# Side-chain preferences of a minibinder against pyridoxamine 5'-phosphate oxidase

The target was a bacterial pyridoxamine 5'-phosphate oxidase, with the sequence: MGEPRITSGPWDSEAIMDFLESTHIPMRLASNGASGPLVQSLWFLVEGGNLWCATQETSLLAQRITRDARVGFEIAGDHPPYRGVRGTGIATILPEDARRVLPTLIERYQGAERTHLSEWLLSRLEREVAIRIAPSTFTSWDYSGRMRS

The starting design was a minibinder of 92 residues: MTVAQKVYKRIEEEFGPYLVSKNEPPLGSGAVYLDEDLITEDRVVLKAKNTKTGEIATAIFDKNGITITGEAPQRYFLEMIVDYFGLEEFYL

Folding the sequences together gives this model.
């Protein structure tokens, strides 16, 4: 698997990965379907150069990816400093990896503390699948030096 | 059934045991709950409250669609619930 192509923006591969590993902004994931593309918000993590998220095995997202593995994604905040990453990739549904991925996502976004949401998500683990996104392209932008609070 | 009634049923069926703590949120930065005072046959209101700051994010489900307002991370939690439950499929 080759490295993703950086199409534009100020960040190199290392800076892009550092941003993706450090941010807690959800990924906006675009998937294809018969009625056109759909964009959904998902928790994600970075592992082995890939983006990982999770969904229910019966979800529309899982069905869409099974039919067409090509996805787009964006991770960007809606507050200053405005910066972010977007790209394209190939998504793979991996049911066995959900047992690793879902608890890791919960810890990443909610910490080790148990919450109503984390309890509910874990109660659904048996029907969860992991999604691995192998990035094909990245674009970044970073207006931190130009923006004021 | 209206779209709101379908949404309410889906939320109650899938999420009901985890929606509301009778006393206080058992753990964490917020509680996710239905705002029964604002719910009608044509509108469902779901909220996430940050128990540390008191900030509230709100998701409104009506005939026109889904409107989510509020600050992160509470707003992100509600976005996750909408997507995870497939609630937007009632509008597709």
């Amino acid at each position: 698997m080759g490295e993703p192509r950086i199409t534009s923006g100020p960040w190199d591969s290392e800076a892009i990965m550092d941003f993706l590993e450090s941010t807690h902004i959800p990924m906006r994931l675009a998937s294809n379907g018969a009625s056109g593309p759909l964009v959904q918000s998902l928790w994600f993590l970075v592992e082995g150069g890939n983006l990982w998220c999770a969904t229910q095995e019966t979800s529309l997202l899982a069905q869409r990816i099974t039919r067409d593995a090509r996805v787009g994604f964006e991770i960007a905040g809606d507050h200053p400093p405005y910066r972010g990453v977007r790209g394209t990739g190939i998504a793979t549904i991996l049911p066995e990896d959900a047992r690793r991925v879902l608890p890791t996502l919960i810890e990443r976004y909610q910490g080790a503390e148990r919450t109503h949401l984390s309890e509910w998500l874990l109660s659904r683990l048996e029907r969860e699948v992991a999604i691995r996104i192998a990035p094909s392209t990245f674009t970044s932008w970073d207006y931190s030096g130009r923006m004021r609070s | 059934m209206t779209v709101a009634q379908k949404v309410y049923k889906r939320i109650e069926e899938e999420f009901g045991p985890y929606l509301v703590s009778k006393n206080e949120p058992p753990l964490g930065s917020g509680a996710v709950y239905l705002d029964e005072d604002l719910i009608t046959e044509d509108r469902v209101v779901l909220k996430a409250k940050n128990t540390k700051t008191g900030e509230i994010a709100t998701a409104i489900f009506d005939k026109n669609g889904i409107t989510i307002t509020g600050e992160a991370p509470q707003r992100y939690f509600l976005e996750m619930i909408v997507d995870y439950f497939g609630l937007e499929e009632f509008y597709l």

The site on the target combined strands, helices and loops. The strands supplied R28, the stretch from L38 to L42, A54 to Q56, and E128. The helices presented the hydrophobic L60, L117, W120 and L121 among polar residues such as Q110, H116 and R124, while the loops added H24 to P26, W43, and E113 to T115.

No laboratory measurement stands behind the structures or binding outcomes described here; all are computed predictions. At each step, mutations were made in the best design so far, termed the incumbent, and the variant was compared with it.

## The second helix and outlying positions

In step 1 the binder was changed by P26S, with no net effect on predicted binding. Serine should make this binder loop more flexible and more polar than proline does. Neither the starting design nor the variant could be placed reliably on the target, however, so no contact could be assigned to either residue. The starting design remained the incumbent.

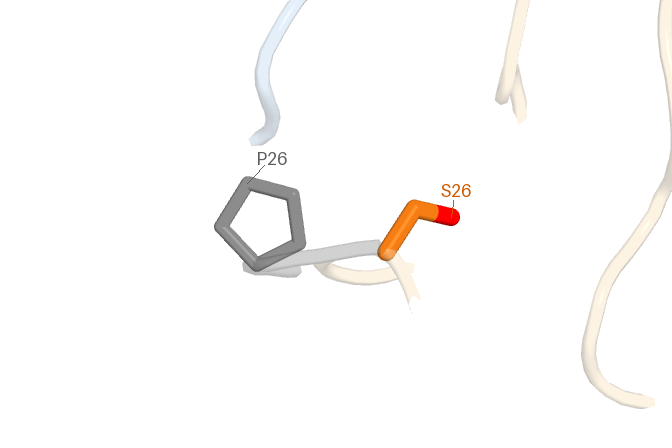
P26S is shown with the old binder laid onto the new pose, the old side chain in gray and the new in orange, while target residues, blue in close-ups, are too distant to be drawn. These views use one predicted model apiece and draw its polar contacts as dashes; the text goes by what most predictions agree on, which may be fewer bonds.

Once Y76V was made in step 2, the binder was predicted to grip the target more loosely than the incumbent did. The binding geometry was uncertain before and after, so contacts did not explain the loss. Valine is smaller than tyrosine and, being β-branched, is poorly suited to a helix; either property could have mattered at this position in the binder's second helix. Tyrosine was retained.

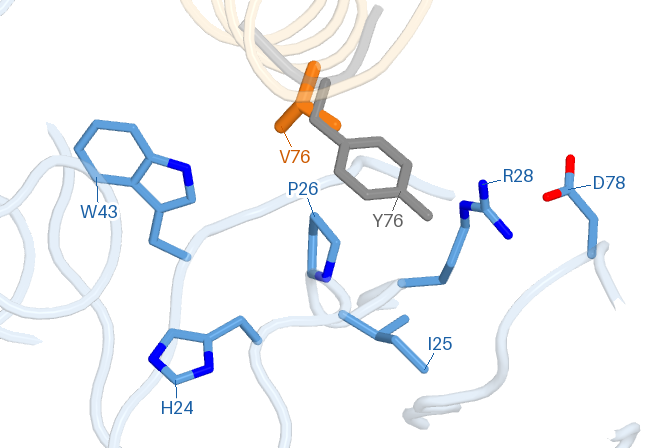
Y76V is shown with target residues H24, I25, P26, R28, W43 and D78.

Step 3, Y76W+Y84N, gave no appreciable change in modelled binding. The pair enlarged one aromatic side chain of the second helix and replaced another with a small amide, and the placement of the binder stayed unresolved. The mutations may each have been neutral or may have offset one another. Neither was carried forward.

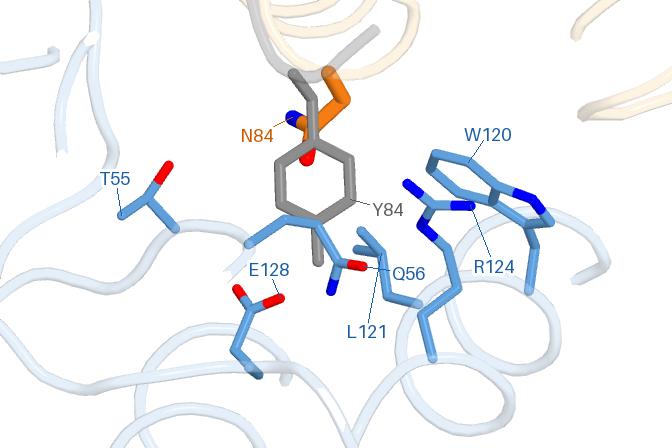
Y84N is shown with target residues T55, Q56, W120, L121, R124 and E128.

Step 4 changed the binder by Q5E, and computed binding stayed about level. The glutamate added a negative charge to the first helix but found no lasting partner on the target, which was consistent with its lack of effect. The incumbent was unchanged.

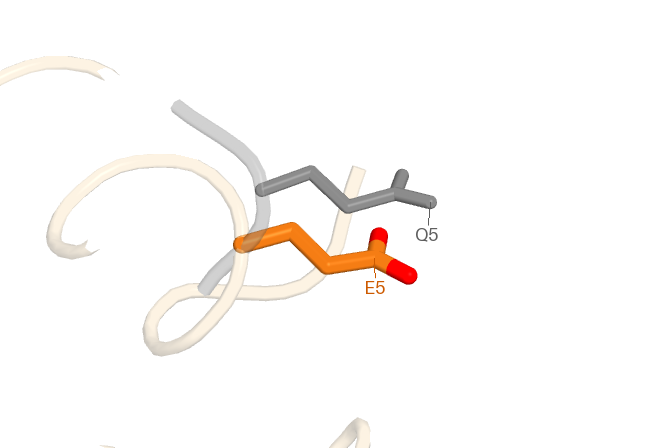
Q5E is shown, with no target residue near enough to be drawn.

With P25H in place at step 5, the binder was expected to hold the target about as tightly as the incumbent. Histidine can stack and form hydrogen bonds, but from this binder loop it made no persistent contact with the target. The proline was kept.

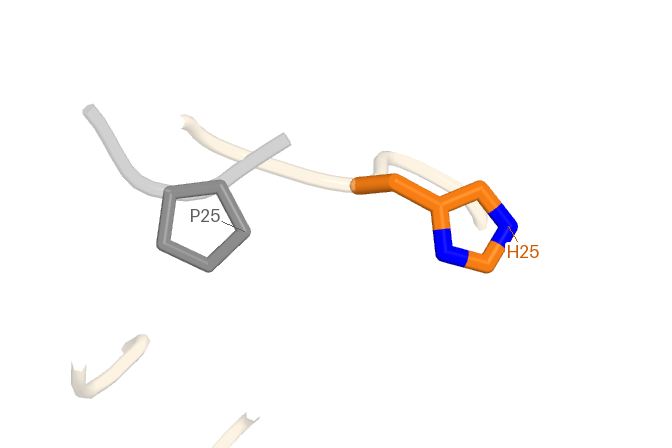
P25H is shown with the old binder superimposed on the new pose and no target residue within drawing distance.

Step 6, R75K+Y84F, yielded a worse predicted binder. Both mutations were conservative changes in the second helix: lysine kept the charge of arginine without its guanidinium group, and phenylalanine kept the ring of tyrosine without its hydroxyl. Reduced hydrogen-bonding capacity was a possible cause, but there was no dependable model of the complex to confirm it, and neither mutation was tested alone. Both were dropped.

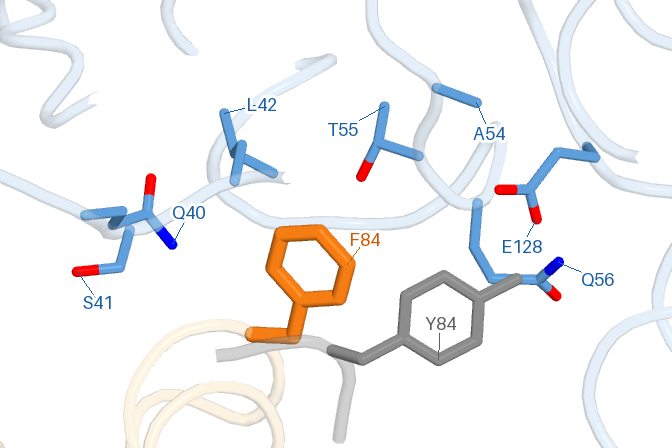
Y84F is shown with target residues Q40 to L42, A54 to Q56, and E128.

In step 7 the binder was altered by E79N, and no net change in predicted binding followed. Exchanging this acid on the second helix for a shorter, neutral amide left the binder's position on the target as ill defined as before. The glutamate stayed.

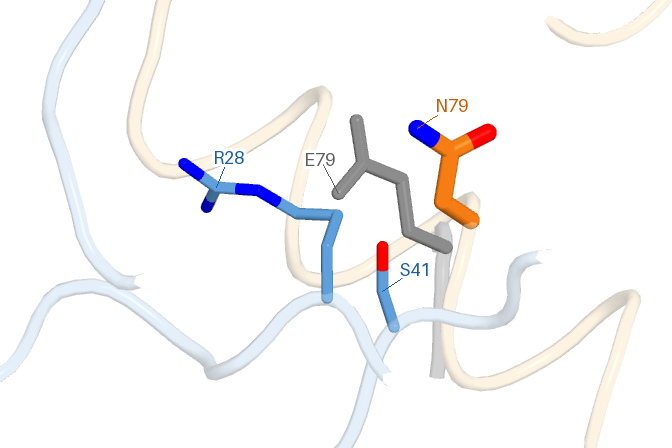
E79N is shown with target residues R28 and S41.

Once D83N was made in step 8, the binder was predicted to grip the target more tightly than the incumbent did. Whereas the aspartate design had no well-defined placement, N83 on the second helix formed hydrogen bonds to target Q40 and to the backbone of target S41. Asparagine is close to aspartate in size, but it is uncharged and can donate hydrogen bonds as well as accept them. It probably suited this neutral stretch of target strand because an amide costs less to withdraw from water than a carboxylate. The D83N variant became the incumbent.

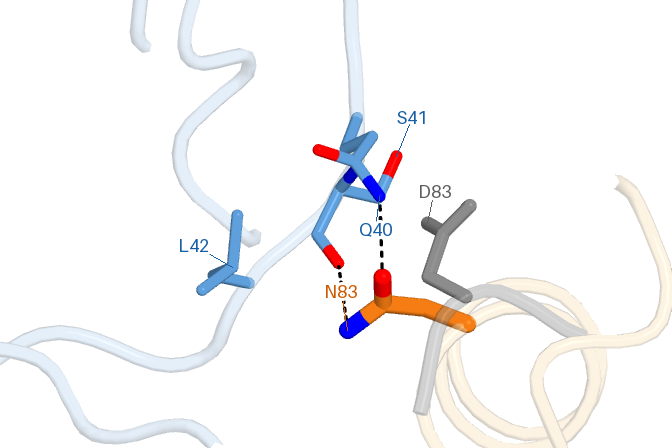
D83N is shown with target residues Q40, S41 and L42.

## Around target W43 and the E113 to L117 segment

Step 9, P25D, brought no real change in computed binding. Binder P25 had only grazed target T115, and the aspartate kept no regular contact. Elsewhere, the backbone of binder Y18 gained a hydrogen bond to target H116, binder V20 settled against the same histidine, and binder K52 formed a salt bridge with target E113. These additions did not amount to a better design, and the mutation was not kept.

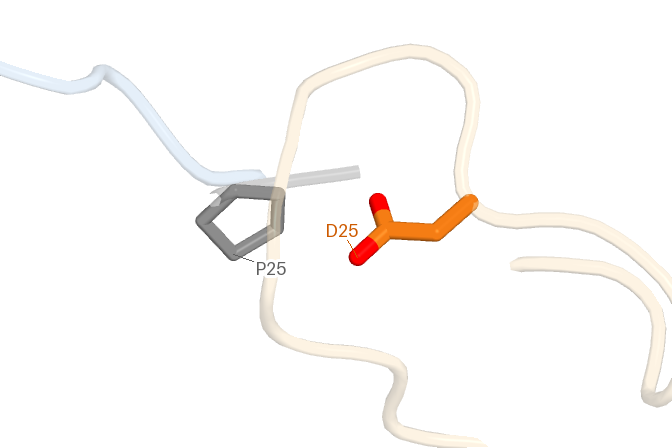
P25D is shown with the old binder overlaid on the new pose and no target residue close enough to appear.

In step 10 the binder was changed by M80D, and what followed was a severe impairment of predicted binding. M80, on the binder's second helix, had rested against target W43; with aspartate there, the complex could no longer be modelled with confidence. A flexible, nonpolar methionine fits well against an indole ring, whereas a short carboxylate probably both forfeited that fit and resisted burial. The variant was rejected.

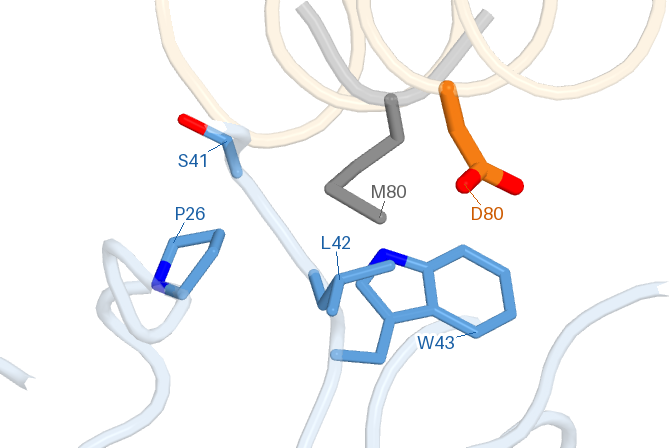
M80D is shown with target residues P26, S41, L42 and W43.

With M80A made in step 11, the binder was expected to hold the target more loosely than the incumbent. Alanine still touched target W43, and new packing appeared between binder P26 and target H116 and between binder N83 and target Q40. The loss was milder than with aspartate, suggesting that nonpolar character preserved part of the interaction but that a methyl group could not fill the space of methionine. M80 was retained.

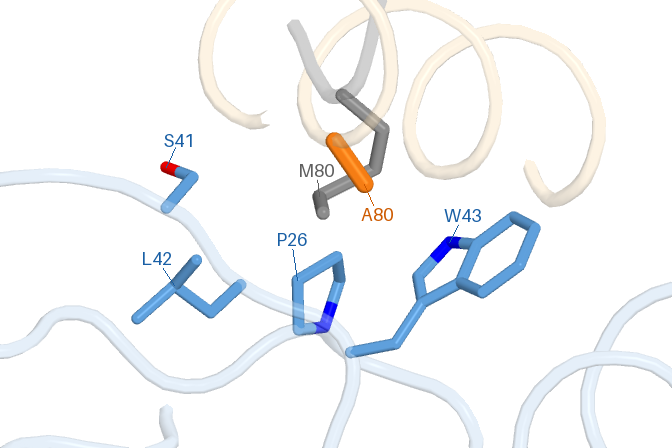
M80A is shown with target residues P26, S41, L42 and W43.

Step 12, G30L, produced a far better predicted binder. G30, in the binder's first strand, had made no sustained contact, whereas leucine reached target T115 and L117. The nearby binder residue L27 also came to lie against target R114, T115 and H116, although binder F77 lost its contact with target L117. The leucine plausibly covered hydrophobic surface that glycine could not, and it may also have steadied the strand and the loop before it. The design carrying G30L+D83N became the incumbent.

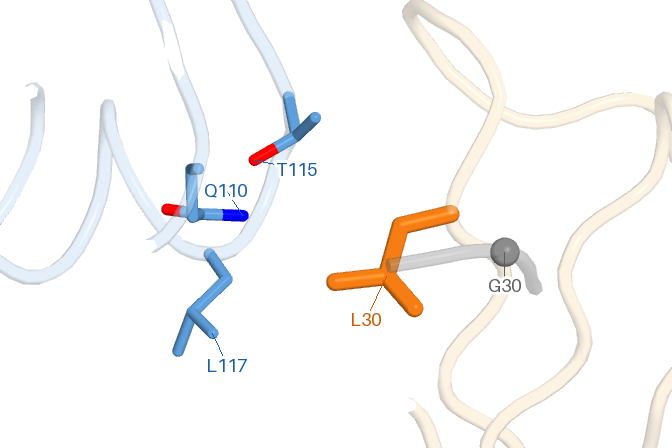
G30L is shown with target residues Q110, T115 and L117.

## The second helix and the C-terminal segment

Step 13 changed the binder by G86D, with no net effect on modelled binding. The loop glycine had had no consistent partner, while aspartate lay against target S59 and L60 and formed a hydrogen bond to the L60 backbone. The cost of partly burying a charge, or of losing the backbone freedom of glycine, may have cancelled these gains. The incumbent stood.

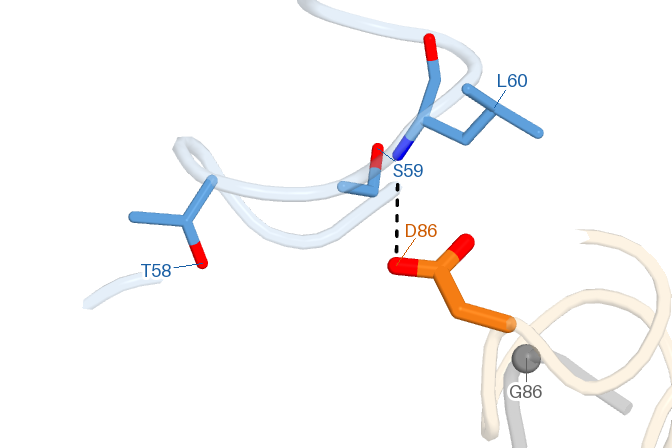
G86D is shown with target residues T58, S59 and L60.

Once M80A was made in step 14, this time alongside L30, the binder was predicted to grip the target far more loosely than the incumbent did. In this background the methionine touched both W43 and L117 of the target. Alanine reached only W43, and the hydrogen bond from binder Y84 to the backbone of target A54 also disappeared. The penalty exceeded that in step 11, perhaps because methionine now linked W43 to the patch engaged by binder L30. It was again retained.

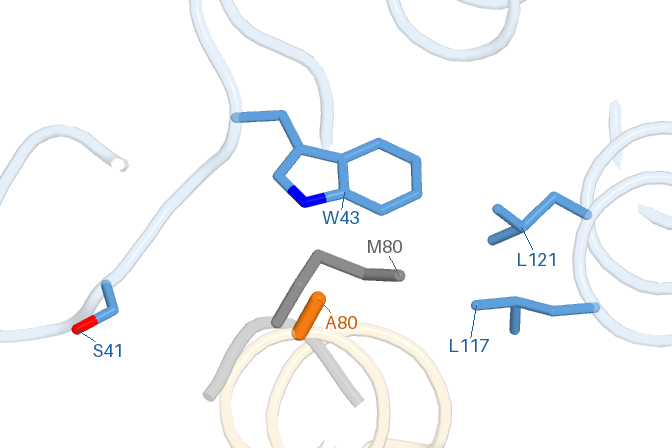
M80A is shown with target residues S41, W43, L117 and L121.

Step 15, Y84Q+F85A, gave a much stronger binder by prediction. Binder Y84 had hydrogen-bonded to the backbone of target A54 and leaned on target W120 and L121. Glutamine gave up the A54 bond but preserved the packing, bonded through its side chain to target R124 and E128, and engaged R124 through its backbone as well. At binder position 85, the packing of phenylalanine against target W120 dwindled to a marginal touch by alanine.

The changes spread across the interface. Binder Y18 gained a hydrogen bond to target S123, and binder Y76 gained packing with target H24 and a backbone hydrogen bond to target W43. Meanwhile, binder M80 parted from target L117, and binder N83 lost its bond to target Q40. An amide that both donates and accepts hydrogen bonds is well matched to a neighbouring arginine and glutamate, and the removal of bulky rings may have let the helix seat differently. Neither mutation was made alone, so the credit belonged to the pair, and both entered the incumbent.

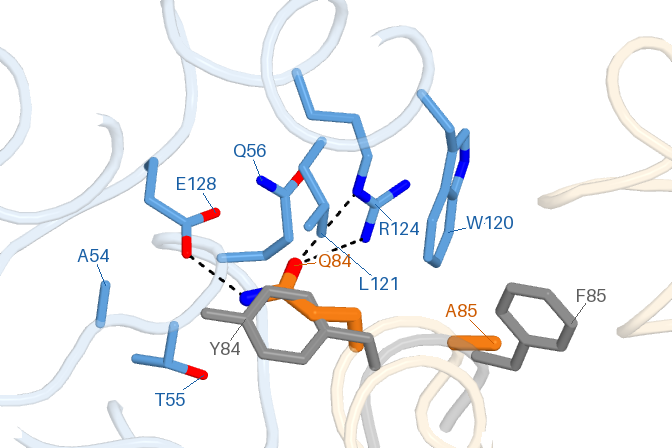
Y84Q+F85A is shown with target residues A54 to Q56, W120, L121, R124 and E128.

In step 16 the binder was altered by L92R, and predicted binding was essentially unaffected. The terminal leucine had lain against target L38 and L60, and arginine did the same. Its aliphatic stem presumably substituted for leucine while the charged tip remained in solvent. The leucine was kept.

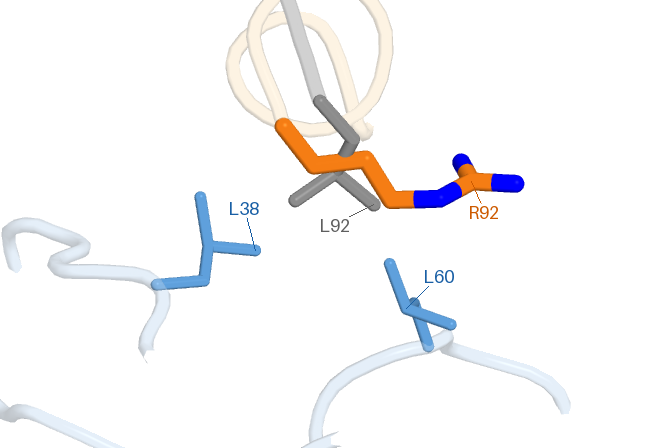
L92R is shown with target residues L38 and L60.

With Q84D made in step 17, the binder was expected to hold the target less tightly than the incumbent. Aspartate kept the contact with target W120 and the backbone hydrogen bond to target R124, and it formed a salt bridge with that arginine. However, it no longer reached target L121, and it set a negative charge near target E128, where glutamine had made a hydrogen bond.

Binder N83 regained its bond to target Q40, but binder Y76 lost its packing with target H24 and its backbone bond to target W43, and binder E79 left target P26. Charge repulsion and shorter reach probably outweighed the salt bridge, and Q84 was retained.

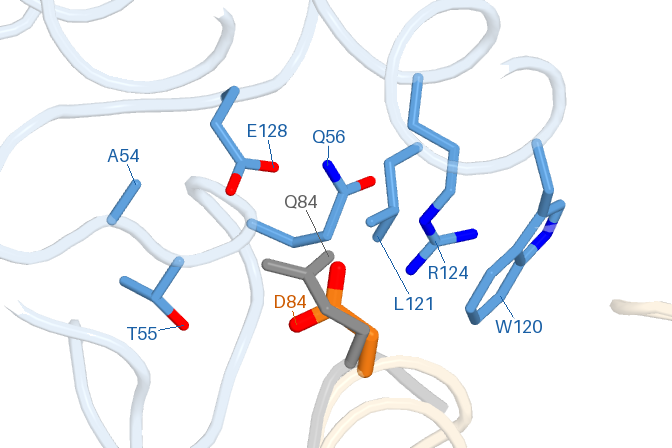
Q84D is shown with target residues A54 to Q56, W120, L121, R124 and E128.

## The interface as a whole

The best design was the incumbent from step 15, carrying G30L+D83N+Y84Q+F85A. It was predicted to bind far better than the starting design, and its interface was modelled with confidence.

Its sequence was: MTVAQKVYKRIEEEFGPYLVSKNEPPLGSLAVYLDEDLITEDRVVLKAKNTKTGEIATAIFDKNGITITGEAPQRYFLEMIVNQAGLEEFYL

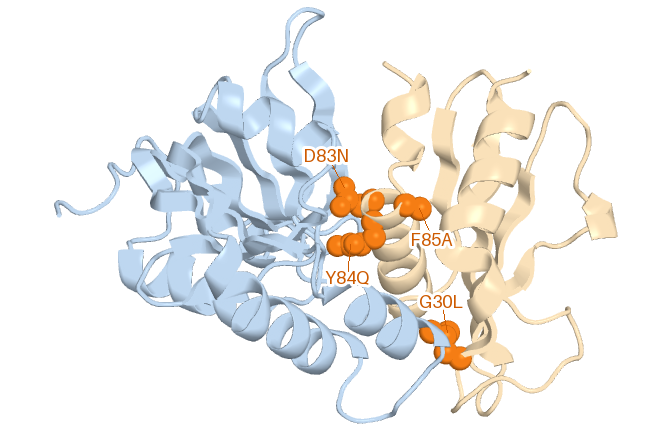
The whole final complex is shown with the target in pale blue, the binder in pale orange, and the side chains that differ from the start as orange spheres.

In this model, the binder's second helix carried much of the interface. Its Y76 covered target H24 to P26, while its F77, M80 and I81 met the hydrophobic surface formed by target W43, L117, W120 and L121. Binder F15, Y18, L27 and L30 extended the coverage along target R114 to W120. Polar contacts accompanied this core: binder E14 and E79 formed salt bridges with target R124 and R28, respectively, and binder E88 hydrogen-bonded to target Q40 and the S41 backbone. Many of these binder positions were never varied, so their importance was inferred from the structure alone.

The predictions favored substantial nonpolar side chains at binder positions 30 and 80, with leucine against target T115 and L117 and methionine against target W43, and they preferred tyrosine to valine at position 76. They also favored neutral amides over aspartate at positions 83 and 84. Asparagine at 83 ultimately rested against target L42, so its value may have lain more in the absence of charge than in any particular hydrogen bond. Glutamine at 84, accompanied by a small alanine at 85, bridged target R124 and E128.

By the same predictions, the choices to avoid were a charged or very short side chain at binder position 80 and an acid facing target E128. Little was gained from the substitutions tried at the peripheral binder positions 5, 25, 26, 86 and 92, even where they added contacts.